# Substitutions in an antibody Fv modelled against the TGS domain of threonine–tRNA ligase

The starting design was an antibody Fv directed at the TGS domain of threonine–tRNA ligase from *Acidobacterium capsulatum*. All structures and binding outcomes described here were computed, not measured.

Target: KQIQVTLPDGTVKTFPAGTTPFQVAESISPRLAQAAVVARIQTTQPAAATVTAGSEADSKTASEAAMYSAADPGAPRLVDLSTPLEEDVQLALLT

Starting design: VH: QVQLQESGPGLVKPSETLSLTCTVSGFSPEESTIHWVRQAPGKGLEWLGVIIGTNYPEYNTPFTSRLTISVDTSKNQFSLKLSSVTAADTAVYYCARQRDGGLAHWGQGTLVTVSS VL: EIVLTQSPDFQSVTPKEKVTITCRASQSVGSFLHWYQQKPDQSPKLLIKHASTLDSGIPSRFSGSGSGTDFTLTINSLEAEDAATYYCQQDYSDIDTFGQGTKLEIK

Folding the sequences together gives this model.
């Protein structure tokens, strides 16, 4: 199984599931792998607006819900550089 | 749209400190890797150093005692200071942003001449 | 320090010919070798990253190969706008280095 990792510069790289943030850093440069101390990850939010659009009530409340859903793609969290990545993520390597 | 632009004095006197600013837009400076590279007239490219994020600088060996690279994220500015300059420091100075490998975005460069 | 030695220093070439530029590292840099093009009075432009990956927007006539110590940049059908100086760069070590450059001119 392959996963897509989106970097802060918009670059999308493909890795096997189970790849760690440290390994992603190594693929970019050894300097980054040495400098990073923790990763911030955020799951990629596929099509939540599409599901919401199909099931939402036609009202002002539905419009607000769609706005929040589109603007809130899941909370970012900090993980150890050794944490296996099993799903598509947005990834930032923090120093 | 990613942009980098170097600025600073065009002329610096020998023994003084060369001070340059790289103003950036289109990306988050605190999550970026920014390099400084210079090129003496008619010569090749010389790597000066890098800053990763806000507090991980590395400098080329000949410059470790004279060079400081830093960032002010509130101003979207990276800075280069090179002390005790001589005519050998005359060059076009570039800042450049590393992406997934390599220096993908470069400023236009700014010429600094060291002369009495 | 990892020294990158390019060959040739200078080459005059005919349009539509295949051009090969080499870069040899004094010690292994894995695939952490990148190629740049610089035209007169312009900033360098990234062509190839990680030895063989073409950067976005770069024409497919450019290609790169190699790993470890021996690397090659190839221009398969040279065009007039390819007249420039080409540099290799490694970022494997803590200290980046550039090759001395290869200047290509059009006959």
């Amino acid at each position: 199984k392959q996963i897509q990792v989106t970097l802060p510069d918009g670059t999308v790289k493909t890795f096997p599931a189970g790849t760690t943030p440290f390994q992603v850093a190594e693929s970019i440069s050894p300097r980054l792998a040495q400098a990073a101390v923790v990763a911030r990850i955020q799951t990629t939010q596929p099509a939540a607006a599409t599901v919401t659009a199909g099931s939402e009530a036609d009202s002002k409340t539905a419009s607000e819900a769609a706005m929040y859903s589109a603007a809130d793609p899941g909370a970012p969290r900090l993980v150890d550089l050794s944490t296996p990545l099993e799903e598509d993520v947005q990834l930032a390597l923090l120093t | 749209q990613v942009q980098l632009q170097e600025s600073g004095p065009g002329l610096v006197k020998p023994s003084e400190t060369l001070s340059l600013t790289c103003t950036v837009s289109g990306f988050s400076p605190e999550e970026s890797t920014i390099h400084w590279v210079r090129q003496a007239p008619g010569k090749g490219l010389e790597w000066l150093g890098v800053i990763i994020g806000t507090n991980y600088p590395e400098y080329n060996t000949p410059f470790t005692s004279r060079l400081t690279i830093s960032v002010d994220t509130s101003k979207n500015q990276f800075s280069l200071k090179l002390s005790s300059v001589t005519a050998a420091d005359t060059a076009v100075y570039y800042c450049a942003r590393q992406r997934d490998g390599g220096l993908a975005h470069w400023g236009q460069g700014t010429l600094v001449t060291v002369s009495s | 320090e990892i020294v990158l030695t390019q060959s040739p220093d200078f080459q005059s070439v005919t349009p539509k010919e295949k051009v090969t530029i080499t870069c040899r590292a004094s010690q292994s840099v894995g695939s952490f070798l990148h190629w740049y093009q610089q035209k007169p009075d312009q900033s360098p432009k990234l062509l190839i990253k990680h030895a063989s990956t073409l950067d976005s927007g770069i024409p497919s006539r450019f290609s790169g190969s190699g790993s470890g110590t021996d690397f090659t940049l190839t221009i398969n059908s040279l065009e007039a706008e390819d007249a420039a100086t080409y540099y290799c760069q490694q970022d494997y070590s803590d200290i980046d280095t550039f090759g001395q450059g290869t200047k290509l001119e059009i006959k």

Binder residues carry the prefix H: (heavy) or L: (light), and unprefixed residues belong to the target. Numbering is sequential along each chain and follows no antibody scheme.

The Fv gathered around the target's Arg31, which met CDR-H2 on one side and CDR-L3 on the other. CDR-L1 and CDR-L2 lay along Ile28 to Pro30, CDR-H3 reached Asp9, Thr11 and Lys13, and CDR-H1 paired with Arg40. Each trial was made from and compared with the template, meaning the best design up to that point.

## Trial 1: tryptophan in place of H:Val50, glutamine in place of L:Asp96

H:Val50 rested against Arg31, and L:Asp96 formed a salt bridge with it. After these substitutions the predicted interface was far less stable, and the template was kept. No reliable pose emerged. Added bulk and a lost countercharge could each have made the site less suitable for arginine.

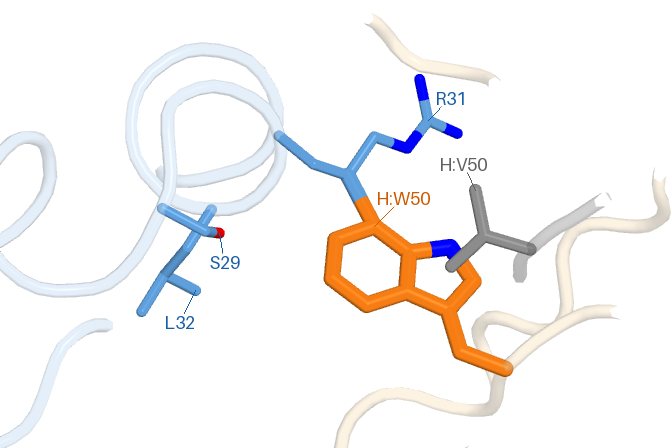
Tryptophan in place of H:Val50 near Ser29, Arg31 and Leu32, with the old side chain gray, the new one orange and target residues blue. In every panel, a dashed line is a polar contact in that particular model; some don't hold up in repeat predictions, and the text doesn't count them.

## Trial 2: tyrosine in place of H:Glu58, glutamate in place of L:Asp96

H:Glu58 had no consistent target contact, whereas L:Asp96 paired with Arg31. The mutant was expected to bind far less avidly than the template and was dropped. Its placement was uncertain. Glutamate preserved the charge at L:96, so its extra length or the tyrosine may have been responsible.

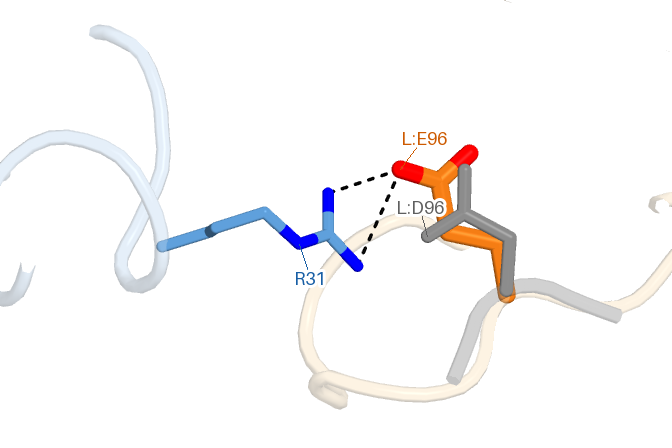
Glutamate in place of L:Asp96, with Arg31.

## Trial 3: histidine in place of H:Ile52, phenylalanine in place of L:Ile95

H:Ile52 lay against Arg31, which L:Ile95 only grazed. The pair hurt predicted binding severely and was not retained. No dependable contacts could be assigned, although rings may have fitted poorly where aliphatic side chains had bordered the arginine.

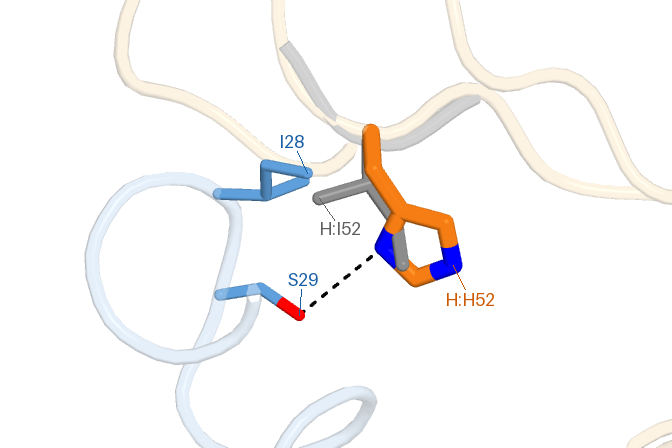
Histidine in place of H:Ile52, with Ile28 and Ser29, and the template overlaid on the variant's pose.

## Trial 4: glutamate in place of H:Asp100, glutamine in place of L:Ser93

H:Asp100 touched Thr11 and formed a salt bridge with Lys13, while the L:Ser93 backbone hydrogen-bonded to Arg31. Predicted binding fell sharply, and the template stood. The complex had no convincing arrangement. Both substitutions lengthened a side chain without altering charge, which suggested a problem of fit.

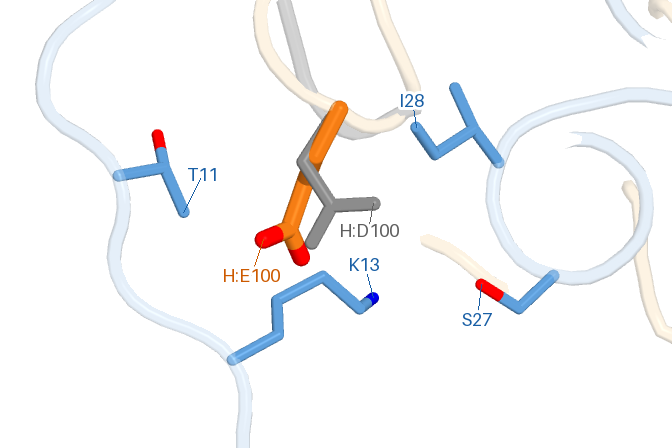
Glutamate in place of H:Asp100, with Thr11, Lys13, Ser27 and Ile28.

## Trial 5: leucine in place of H:Ile52, aspartate in place of H:Glu58

Of the original residues, only H:Ile52 steadily touched the target, at Arg31. The modelled interface was about as stable as before, so the template was unchanged. Leucine kept that contact and aspartate added a salt bridge to Arg31. Losses elsewhere, including the H:Tyr56 contact with Ala35 and the L:Ser93 hydrogen bond, may have offset the addition.

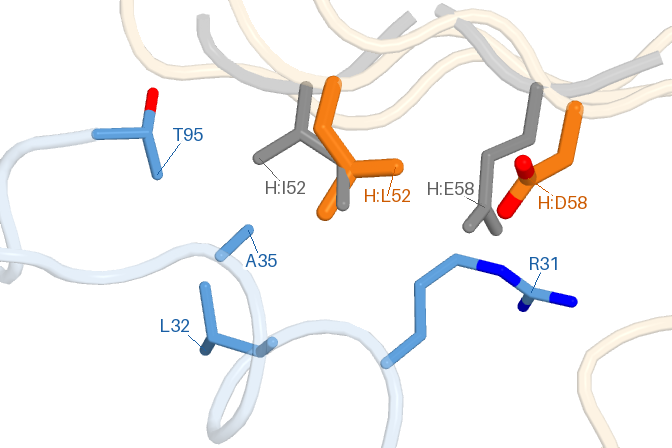
Leucine in place of H:Ile52 and aspartate in place of H:Glu58, with Arg31, Leu32, Ala35 and Thr95.

## Trial 6: aspartate in place of both H:Glu31 and H:Asn55

H:Glu31 formed a salt bridge with Arg40, and H:Asn55 brushed Thr95. The mutant was expected to bind much as the template did and was not adopted. H:Asp31 kept the bridge and also met Pro8, while H:Asp55 remained peripheral. Either acid could apparently reach Arg40.

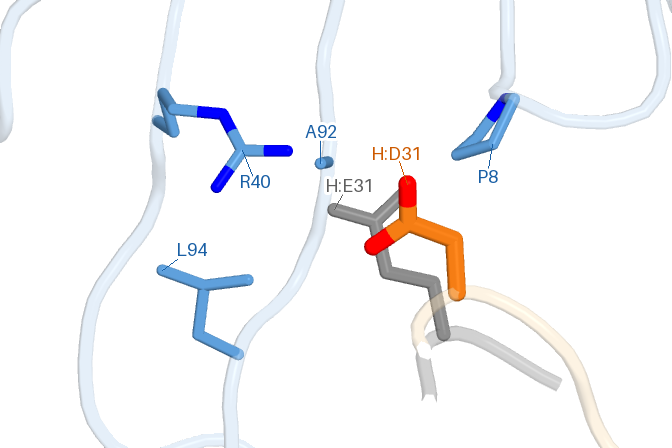
Aspartate in place of H:Glu31, with Pro8, Arg40, Ala92 and Leu94.

## Trial 7: methionine in place of L:Phe32, asparagine in place of L:Asp94

L:Phe32 covered Ser29 and Pro30, and the L:Asp94 backbone hydrogen-bonded to Arg31. These substitutions greatly harmed predicted binding and were discarded. No pose could be trusted. Loss of the flat ring against proline, or of negative charge near arginine, might explain the result.

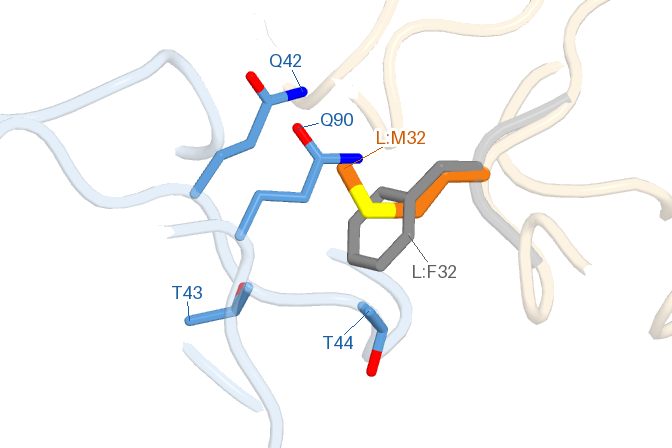
Methionine in place of L:Phe32, with Gln42, Thr43, Thr44 and Gln90, and the template overlaid on the variant's pose.

## Trial 8: serine in place of H:Glu58, methionine in place of H:Gly101

H:Glu58 lacked a steady partner, and H:Gly101 only just reached Ile28. Predicted binding probably went down, and the template was kept. Serine found no partner either. Methionine settled against Ser27 and Ile28, but H:Arg99 lost its hydrogen bond to Thr11 and H:Asp100 its packing against Lys13, so the larger residue may have disturbed CDR-H3.

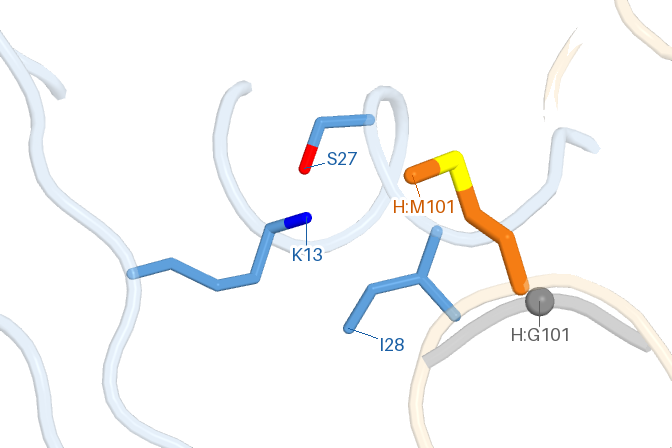
Methionine in place of H:Gly101, with Lys13, Ser27 and Ile28.

## Trial 9: aspartate in place of H:Glu31, histidine in place of H:Glu58

H:Glu31 paired with Arg40, while H:Glu58 made no lasting contact. The computed interface was less stable, and the variant was set aside. Aspartate again met Pro8 and Arg40, and histidine engaged nothing consistently. Because the same aspartate was tolerated in trial 6, suspicion fell on histidine, perhaps through removal of an acid near Arg31.

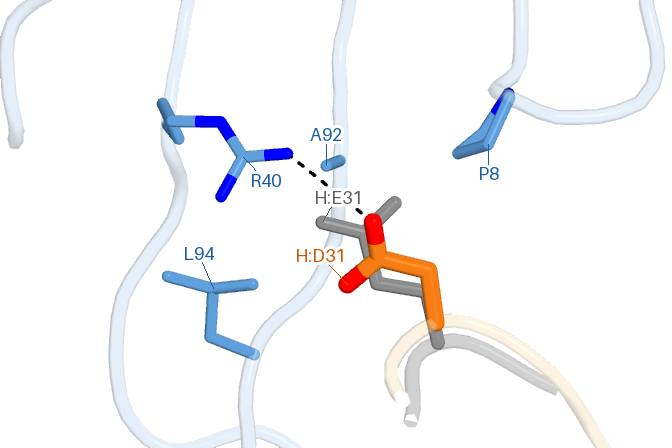
Aspartate in place of H:Glu31, shown beside Pro8, Arg40, Ala92 and Leu94.

## Trial 10: glutamate in place of H:Gln98, asparagine in place of L:Asp91

Both original residues lightly touched the segment around Ser29 and Arg31. The mutant was expected to bind far more avidly and became the template. The new side chains still made only glancing contacts. Elsewhere, H:Trp47 closed against Arg31 and H:Ile52 reached Leu32 and Thr95, while L:His50 and L:Ser93 lost hydrogen bonds. Moving a negative charge from CDR-L3 to CDR-H3 may have reseated the Fv, but direct contacts did not explain so large a gain, and neither substitution was tested alone.

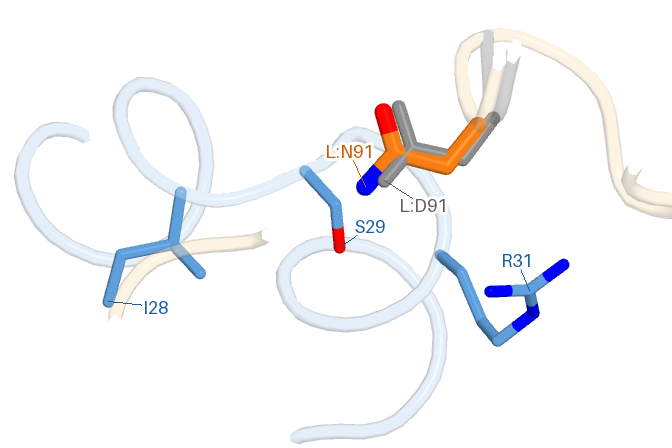
Asparagine in place of L:Asp91, with Ile28, Ser29 and Arg31.

## Trial 11: tryptophan in place of H:Ile52, tyrosine in place of H:Arg99

H:Ile52 contacted Arg31, Leu32 and Thr95, while H:Arg99 lay against Asp9 and hydrogen-bonded to Thr11. The predicted interface was far less stable, and the template remained. Tryptophan met Arg31, Ala35 and Thr95, and tyrosine hydrogen-bonded to Asp9, but H:Trp47 lost its hold on Arg31 and H:Asn55 its hold on Thr95. Crowding in CDR-H2 and loss of positive charge beside Asp9 were both plausible causes.

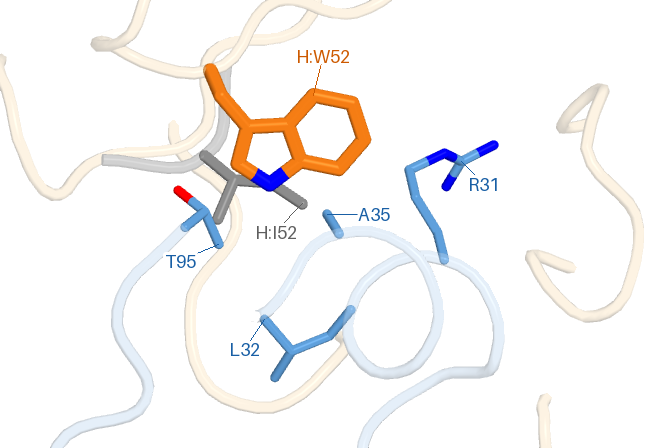
Tryptophan in place of H:Ile52, with Arg31, Leu32, Ala35 and Thr95.

## Trial 12: leucine in place of H:Tyr56, aspartate in place of L:Ser93

H:Tyr56 leaned on Ala35 and Thr95, and L:Ser93 skimmed Arg31. The pair hurt predicted binding and was not carried forward. Leucine scarcely reached the tyrosine's partners, and aspartate formed no salt bridge with Arg31. An aromatic ring may have been better able to span the gap to Ala35.

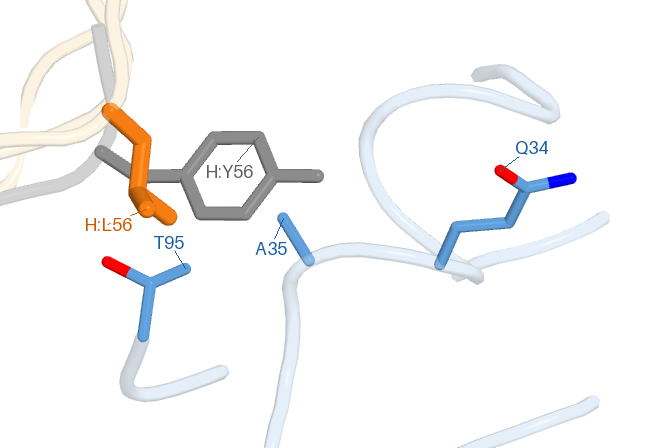
Leucine in place of H:Tyr56, with Gln34, Ala35 and Thr95.

## Trial 13: asparagine in place of H:Gly53, phenylalanine in place of H:Tyr56

H:Gly53 had no regular contact, and H:Tyr56 touched Ala35 and Thr95. Predicted binding rose slightly, making this variant the template. Asparagine hydrogen-bonded to the Leu93 backbone and met Thr95, although H:Ile52 let go of Leu32 and Thr95. Phenylalanine stayed against Ala35, suggesting that the hydroxyl was dispensable.

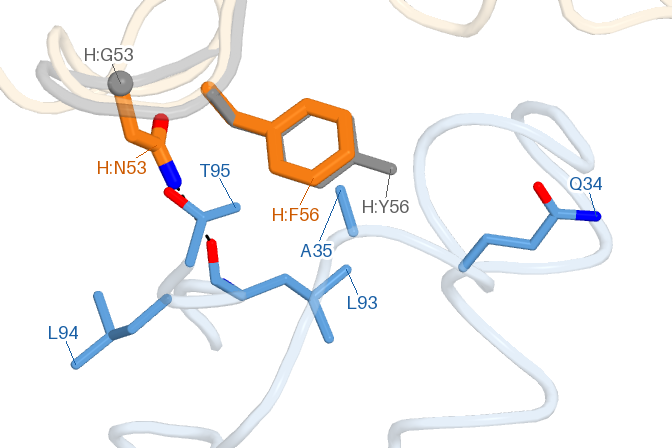
Phenylalanine in place of H:Tyr56 and asparagine in place of H:Gly53, with Gln34, Ala35 and Leu93 to Thr95.

## Trial 14: isoleucine in place of H:Pro57, tyrosine in place of L:Phe32

H:Pro57 made no steady contact, while L:Phe32 lay across Ile28, Ser29 and Pro30. The modelled interface was slightly more stable, and both substitutions entered the template. Tyrosine stayed against Ser29 and Pro30 and hydrogen-bonded to the Glu26 backbone, a plausible source of the gain. Isoleucine did not engage the target, but neighboring H:Phe56 now reached Arg31, so an indirect contribution was possible.

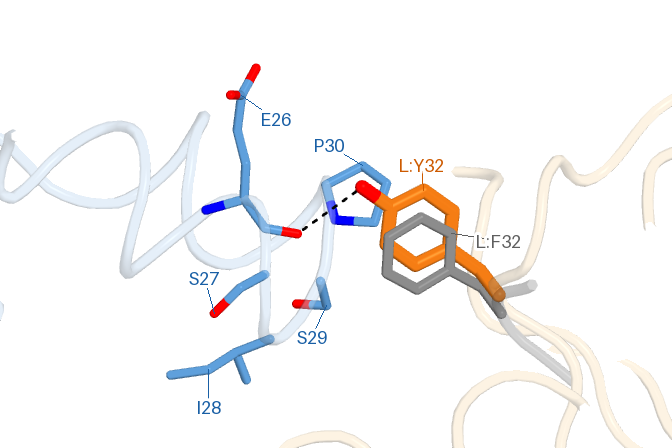
Tyrosine in place of L:Phe32, with Glu26 to Pro30.

## Trial 15: aspartate in place of H:Ser28, glycine in place of H:Asn53

H:Ser28 had no consistent partner, whereas H:Asn53 engaged Leu93 and Thr95. The mutant was expected to bind about as well as the template, which was kept. Aspartate gained no contact, and glycine gave up the Leu93 hydrogen bond. H:Ile52 regained Leu32 and Thr95, and H:Phe56 met Thr95, which may have compensated.

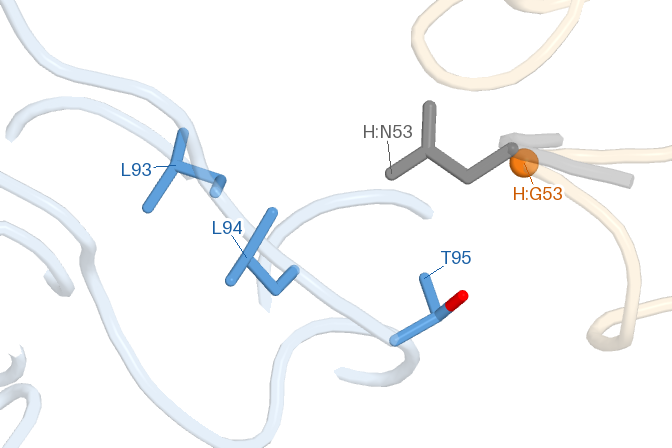
Glycine in place of H:Asn53, with Leu93, Leu94 and Thr95.

## The final design and the target's preferences

The best design was that of trial 14, predicted to bind far better than the start. It carried H:Asn53, H:Phe56, H:Ile57, H:Glu98, L:Tyr32 and L:Asn91.

Final design: VH: QVQLQESGPGLVKPSETLSLTCTVSGFSPEESTIHWVRQAPGKGLEWLGVIINTNFIEYNTPFTSRLTISVDTSKNQFSLKLSSVTAADTAVYYCARERDGGLAHWGQGTLVTVSS VL: EIVLTQSPDFQSVTPKEKVTITCRASQSVGSYLHWYQQKPDQSPKLLIKHASTLDSGIPSRFSGSGSGTDFTLTINSLEAEDAATYYCQQNYSDIDTFGQGTKLEIK

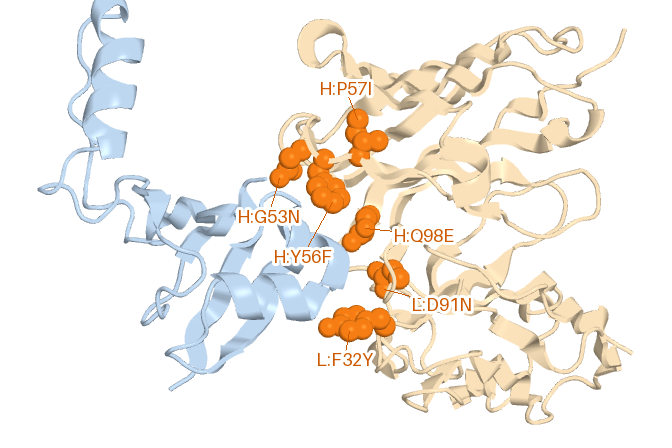
The whole final complex, with the target pale blue, the binder pale orange and side chains that differ from the start as orange spheres.

The predictions favored enclosing Arg31 with hydrophobic side chains (H:Trp47, H:Val50, H:Ile52 and H:Phe56), acids to balance its charge (H:Glu58 and L:Asp96) and a backbone hydrogen bond from L:Asp94. Around that center they favored an aromatic ring at L:32 over Ser29 and Pro30, either acid at H:31 for Arg40, H:Asp100 for Lys13, H:Arg99 beside Asp9, and a polar side chain at H:55 for Thr95. The largest predicted gain came from H:Glu98 together with L:Asn91, although neither made more than light contact.

Because substitutions came in pairs, cautions about single positions remained inferences. The predictions argued against rings at H:50 or H:52, replacing L:Asp96, lengthening H:Asp100, removing the acid at H:58, and giving up the aromatic side chain at H:56 or L:32.